Designing a minibinder against a DUF934 domain-containing protein

The target, a DUF934 domain-containing protein from Burkholderiales: MPEASHPDHLIRAGRLQADDARLFTPEADGPADQTPPDEPGWLVTLATWKAAAATLRARRHPVGVQLPPDARLDELTGPDGELDRAALSFIAIEFPVYTDGRGYSLAQLLRRRYGWDGELRAVGDVMIDTIHYQARVGFDSFLVKPGHDPQRALAAFRTFSVHYQHTYPAPLAA

The starting binder, 65 residues long: GLTVEDYYELLNFLEREFYEILDDFIKNEDKLSEEERQFYIRMLSKLIKLIPATQKMIIEEIKKQ

The site was mostly helical. One stretch of the target ran from loop residues Y98 and T99 through G101, Y104, S105, Q108 and L109 to R112 and R113. Another carried D129, Y133, R136 and V137. The binder met this mix of aromatic, aliphatic and charged groups with two helices, the first presenting positions 15 to 30 and the second 41 to 55. Below, residues numbered up to 65 are the binder's, and all higher numbers are the target's.

All the structures and binding outcomes described here were computed, and none was measured. Each round altered the current lead, initially the starting binder, and was judged against it.

Round 1. In F25Y+I48Q, the binder's F25 had rested on the target's S105, and I48 on T99, Y104 and Y133. Following these changes, the predicted complex was far less stable. No reliable binding arrangement emerged, so there were no new contacts to read. Both changes added polar groups to nonpolar side chains, and an amide may have been a poor match for the tyrosine rings around position 48.

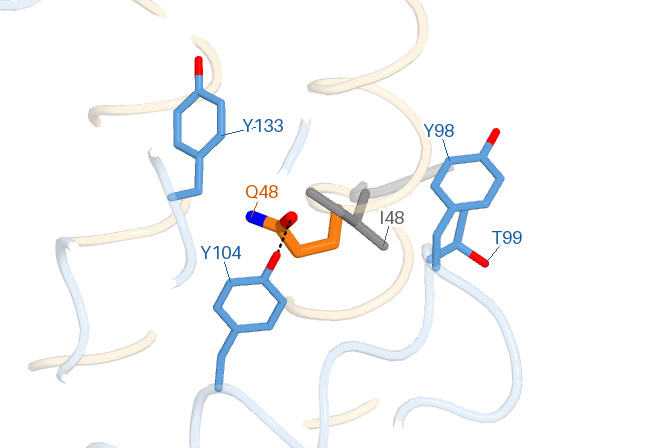
The binder's I48Q near target Y98, T99, Y104 and Y133, with the old side chain gray, the new one orange and target residues blue. The close-ups each come from a single predicted structure, whose polar contacts are dashed; the description keeps to bonds found in a majority of the models.

Round 2. Next came L22M+D30V. L22 had packed against the target's S105, Q108 and V137, while D30 formed a salt bridge with R113. It would seem from the model that the pair left affinity lower. M22 kept S105 and Q108, but both it and the binder's Y19 lost V137, and V30 only grazed R113. Giving up a charge pair and loosening the packing could each have contributed.

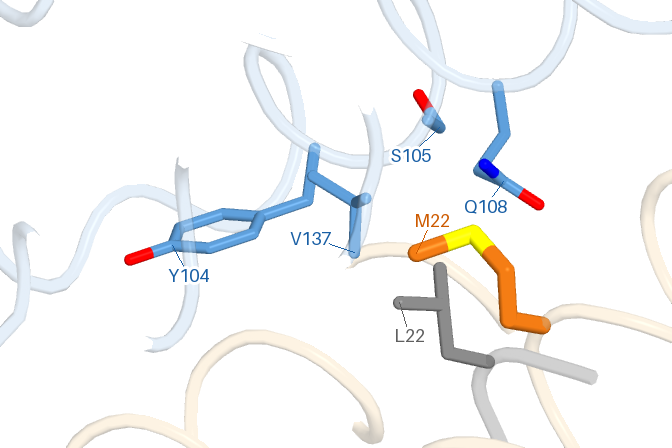
L22M beside target Y104, S105, Q108 and V137.

Round 3. I48A+Q55E altered the second helix, where I48 had lain against the target's T99, Y104 and Y133, and Q55 had packed on and hydrogen-bonded to Y133. The predicted effect on binding was strongly detrimental, and the binder could not be placed with confidence. Alanine probably left a gap at 48, while glutamate may have brought negative charge too close to the target's D129.

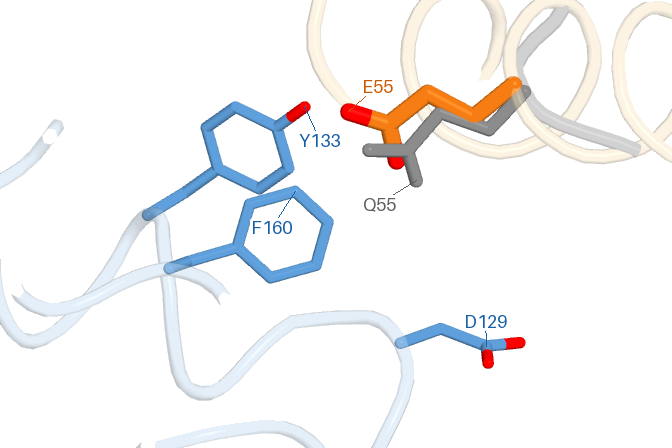
Q55E with target D129, Y133 and F160, the variant superimposed on the earlier design's pose.

Round 4. E15R+F25L replaced E15, which had packed on and hydrogen-bonded to the target's Y133 and paired with R136, and F25, the neighbor of S105. The variant was predicted to associate much less readily than the current lead. The binder shifted, leaving R15 and L25 with only glancing contacts. Its F18 reached Y133 and its Y19 bonded to H132, while L22 traded S105 and Q108 for R136. Repulsion between R15 and the target's R136 was one plausible cause.

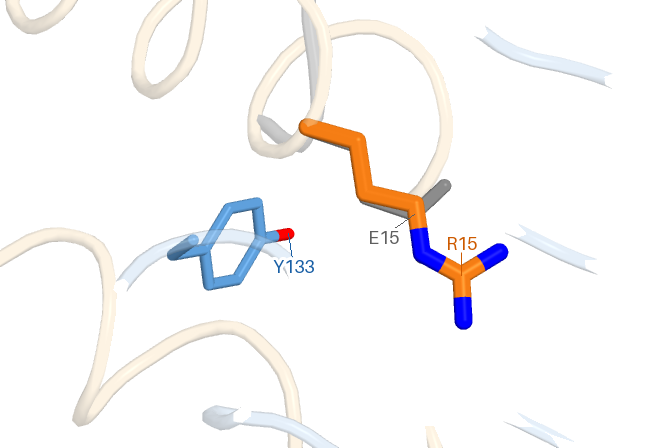
E15R and target Y133, with the old binder superimposed on the new pose.

Round 5. E15L+K27E took away the same glutamate, partner of the target's Y133 and R136, along with a lysine that only brushed R112 and R113. Predicted binding trailed that of the current lead. L15 packed on Y133 and Y168 but could form neither the hydrogen bond nor the salt bridge, and E27 stayed marginal to R112. New contacts from the binder's Y19 to L172 and Q55 to Y164 apparently did not compensate.

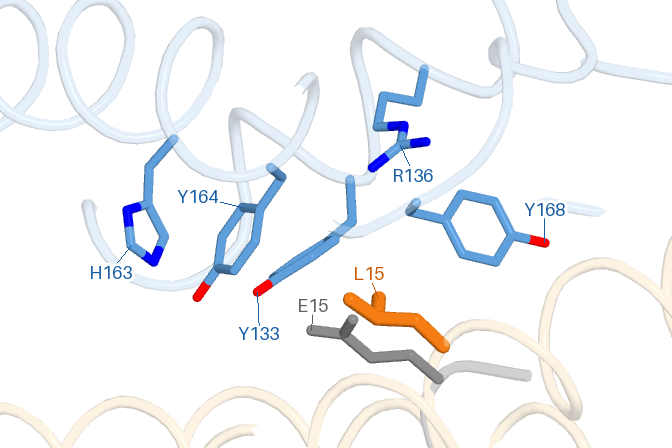
L15 of the E15L change among target Y133, R136, H163, Y164 and Y168.

Round 6. E15Q+L44M swapped the acid facing the target's Y133 and R136 for its amide, and replaced a leucine that scarcely reached G101. Following these changes, the modelled complex was less stable. Q15 packed on and hydrogen-bonded to both Y133 and Y168, and M44 remained peripheral. With rounds 4 and 5, this suggested a preference for negative charge at 15, although that position never changed alone.

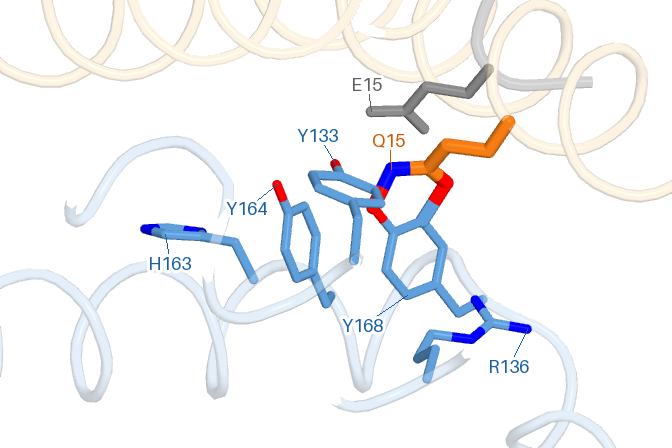
E15Q amid target Y133, R136, H163, Y164 and Y168.

Round 7. In S45A+Q55K, S45 had hydrogen-bonded to the backbone of the target's G101, and Q55 to Y133. It would seem that the pair left predicted affinity much lower, and no dependable pose was found. Alanine lacks the hydroxyl needed for the G101 bond, and lysine may have substituted poorly for the amide. Either could have been responsible.

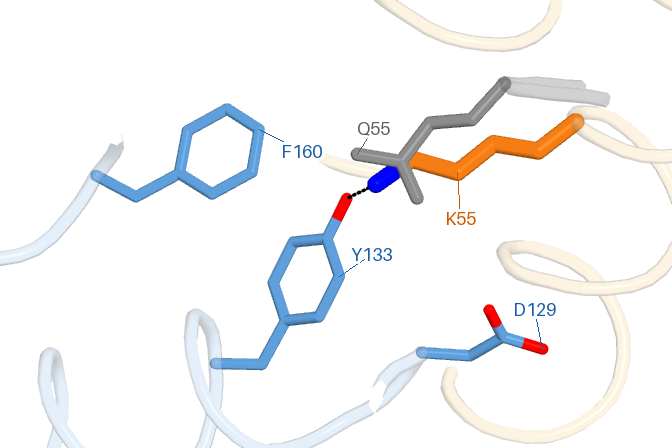
Q55K near target D129, Y133 and F160.

Round 8. I26V+Q55R shortened a side chain that had packed on the target's Q108, L109 and R112, and again replaced the glutamine at Y133. The computed effect on binding was favorable, and this variant became the current lead. V26 kept that packing and the backbone hydrogen bond to R113. R55 lay against F160, and the binder's F25 gained L109. The smaller valine may have let the first helix settle closer, while arginine's flat guanidinium group can suit an aromatic neighbor.

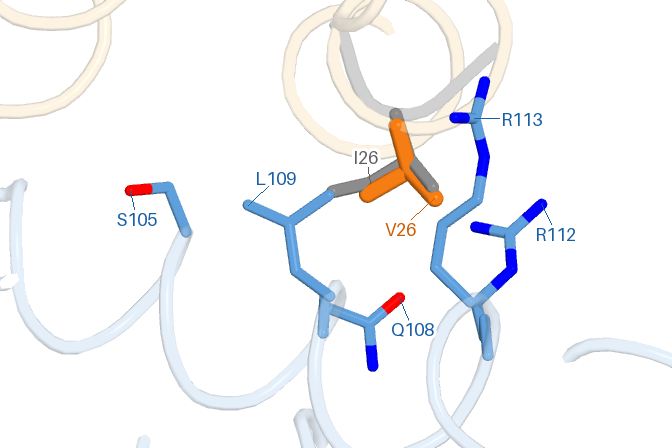
I26V with target S105, Q108, L109, R112 and R113.

Round 9. V26E+K27Y changed the valine lying on the target's Q108, L109 and R112, and the lysine at the fringe of R112 and R113. The variant was expected to associate less readily than the current lead. E26 kept the valine's contacts and added a salt bridge to R112, while Y27 hardly met R113. The binder's E34 and R37 reached R72, but L22 lost V137 and D30 lost its packing on R113. The contacts did not clearly explain the result, though partly burying a carboxylate may have been costly.

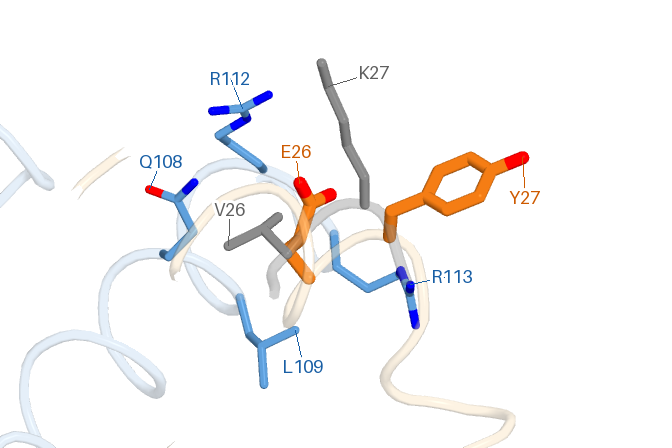
V26E+K27Y facing target Q108, L109, R112 and R113.

Round 10. E15R+L22V altered E15, which in the current lead packed on and hydrogen-bonded to the target's Y133, and L22, which touched Y104, S105, Q108 and V137. Predicted binding fell far behind that of the current lead, with no trustworthy placement. Arginine again brought positive charge near R136, and valine was perhaps too short to fill the leucine's space.

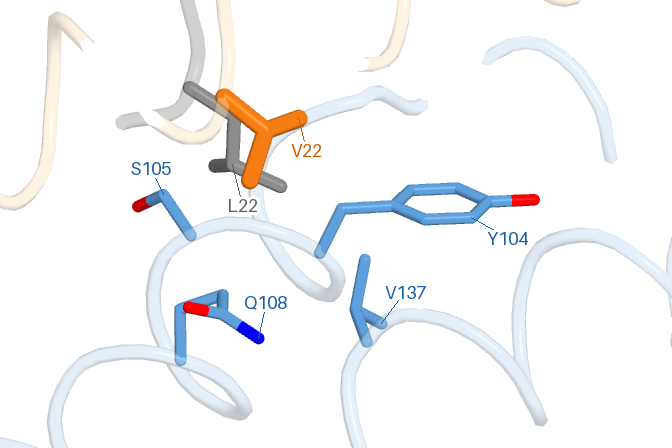
L22V among target Y104, S105, Q108 and V137.

Round 11. F18V+Y19S replaced neighboring aromatic rings that had rested on the target's Y104 and R136, respectively. Following these changes, the predicted complex was less stable. V18 packed on Y133 and S19 hydrogen-bonded to it. Elsewhere, the binder's Y8 reached H163 and P52 reached Y98, but L22 lost V137, I48 lost Y133, and E15 exchanged its hydrogen bond to Y133 for one involving backbone. The small side chains probably could not cover the surface the rings had.

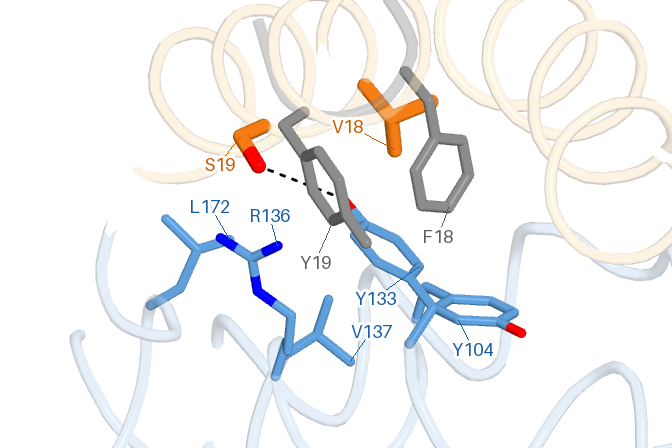
F18V+Y19S near target Y104, Y133, R136, V137 and L172.

Round 12. In L22D+E29M, L22 had sat among the target's Y104, S105, Q108 and V137, and E29 against L109. It would seem that the pair left computed affinity far lower, and the binding geometry was uncertain. Aspartate was the likelier culprit, since it is short, costly to strip of water and less suited to a helix than leucine.

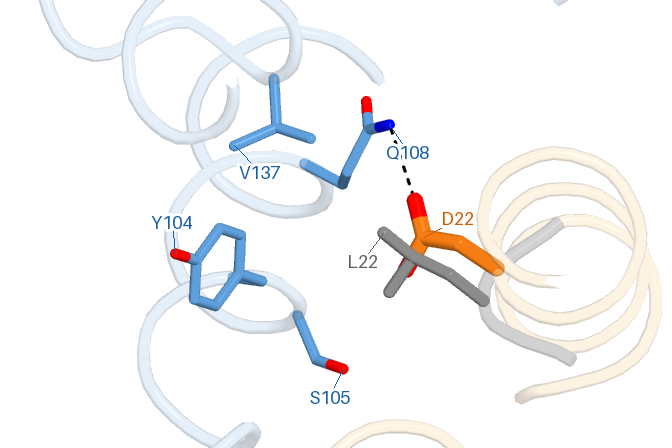
L22D with target Y104, S105, Q108 and V137.

Round 13. S45T+P52M changed the serine bonded to the backbone of the target's G101 and a proline that touched D129. The predicted effect on binding was favorable, and both changes joined the current lead. T45 preserved the hydrogen bond. M52 spread across Y98, D129, T130 and Y133, although the binder's I48 lost Y133. Methionine likely filled space that proline could not reach, and removing a proline may also have steadied the helix.

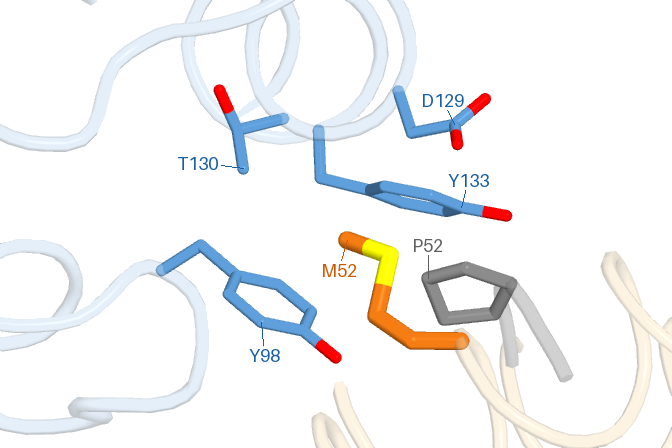
P52M beside target Y98, D129, T130 and Y133.

Round 14. F25M+L44K replaced the ring packed on the target's S105 and L109, and a leucine that only skimmed G101 and S105. The variant was predicted to associate far less readily than the current lead. M25 lost L109 and barely reached S105. K44 packed on G101 and hydrogen-bonded to its backbone and to S105, while the binder's T45 lost its own bond to G101. The lysine seemed to displace an existing interaction just as the ring's packing disappeared.

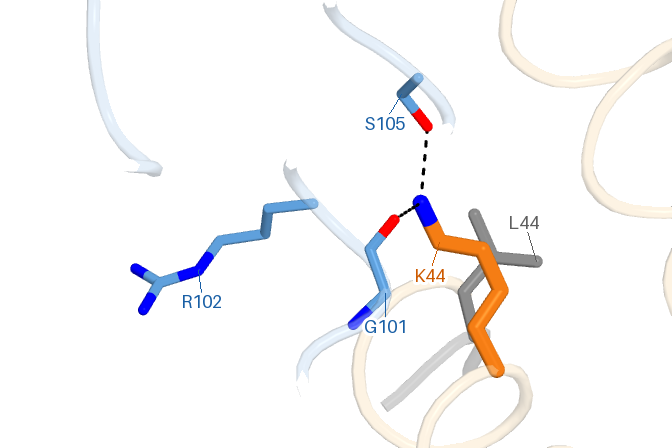
L44K near target G101, R102 and S105.

Round 15. L11Q+L22A changed a leucine in marginal contact with the target's Y133, and the one among Y104, S105, Q108 and V137. Modelled binding trailed that of the current lead by a wide margin. Q11 packed on Y164, but A22 lost the leucine's partners and merely grazed R112. The binder's E15 regained its salt bridge to R136 and F18 reached V137, apparently too little to offset a hollow at 22.

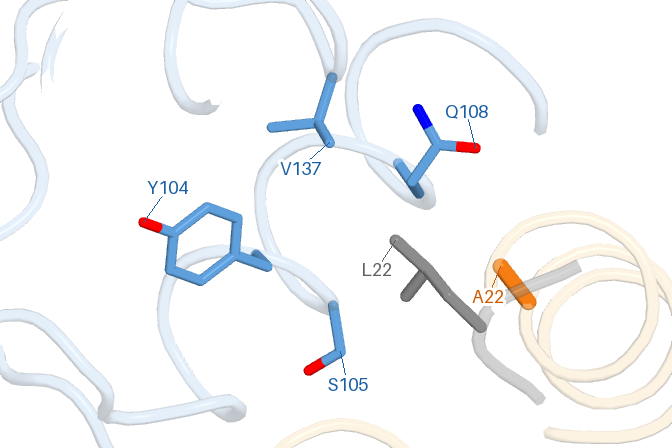
L22A amid target Y104, S105, Q108 and V137.

Round 16. In Y19F+I41L, Y19 had hydrogen-bonded to the target's R136 and packed on R136 and V137, while I41 rested on R102. Following these changes, the predicted complex was more stable, and both were kept. F19 gave up the hydrogen bond but packed on Y133, R136, V137 and L172. L41 still lay on R102, and the binder's L22 lost V137. Without its hydroxyl, the ring may have fitted this largely nonpolar patch better, though a contribution from L41 could not be excluded.

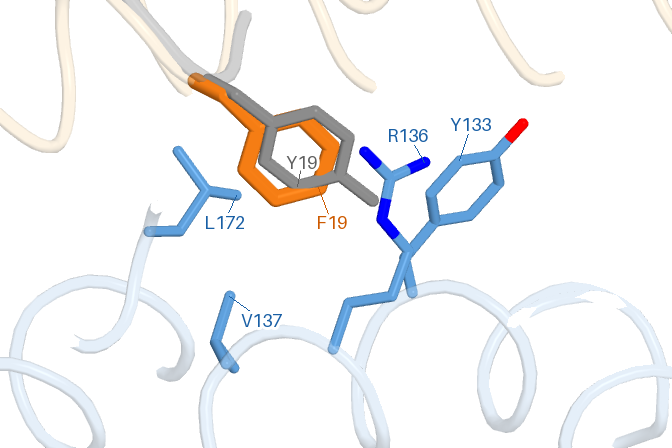
Y19F with target Y133, R136, V137 and L172.

The best design overall carried Y19F+I26V+I41L+S45T+P52M+Q55R. It was predicted to bind far better than the starting binder, with a confidently modelled interface.

Its sequence: GLTVEDYYELLNFLEREFFEILDDFVKNEDKLSEEERQFYLRMLTKLIKLIMATRKMIIEEIKKQ

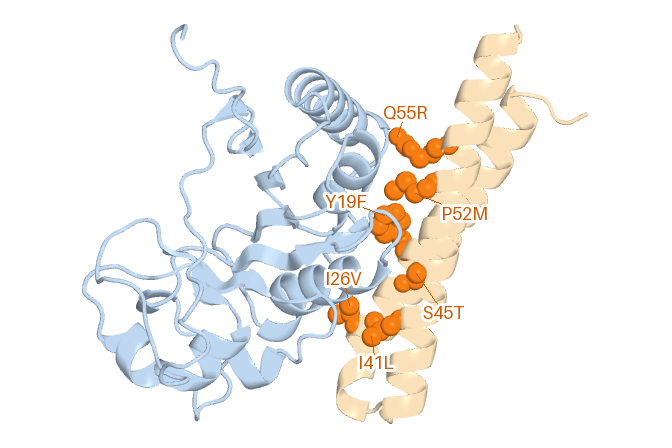
The whole final complex, with the target pale blue, the binder pale orange and side chains that differ from the start as orange spheres.

Since changes always came in pairs, the preferences at single positions remained inferences. On the binder's first helix, the predictions favored a nonpolar core: phenylalanines at 18, 19 and 25 against the target's Y104, the Y133–V137 patch and S105/L109, respectively, with leucine at 22 and a compact valine at 26. Acids flanked it, with E15 hydrogen-bonded to the target's Y133, D23 paired with R112 and D30 with R113.

On the second helix, they favored leucine at 41 against the target's R102, a small hydroxyl side chain at 45 for the G101 backbone, isoleucine at 48 on T99 and Y104, and methionine at 52 between Y98 and Y133. Arginine suited 55, where it finally formed a salt bridge with D129 and a hydrogen bond to Y133.

The predictions weighed against shrinking or charging position 22, polar or tiny side chains at 48, removing the aromatic rings, and replacing E15, especially with arginine. Variants with glutamate at 26 or lysine at 44 also fared worse despite their new polar bonds, so the models gave no reason to trade established packing for such bonds.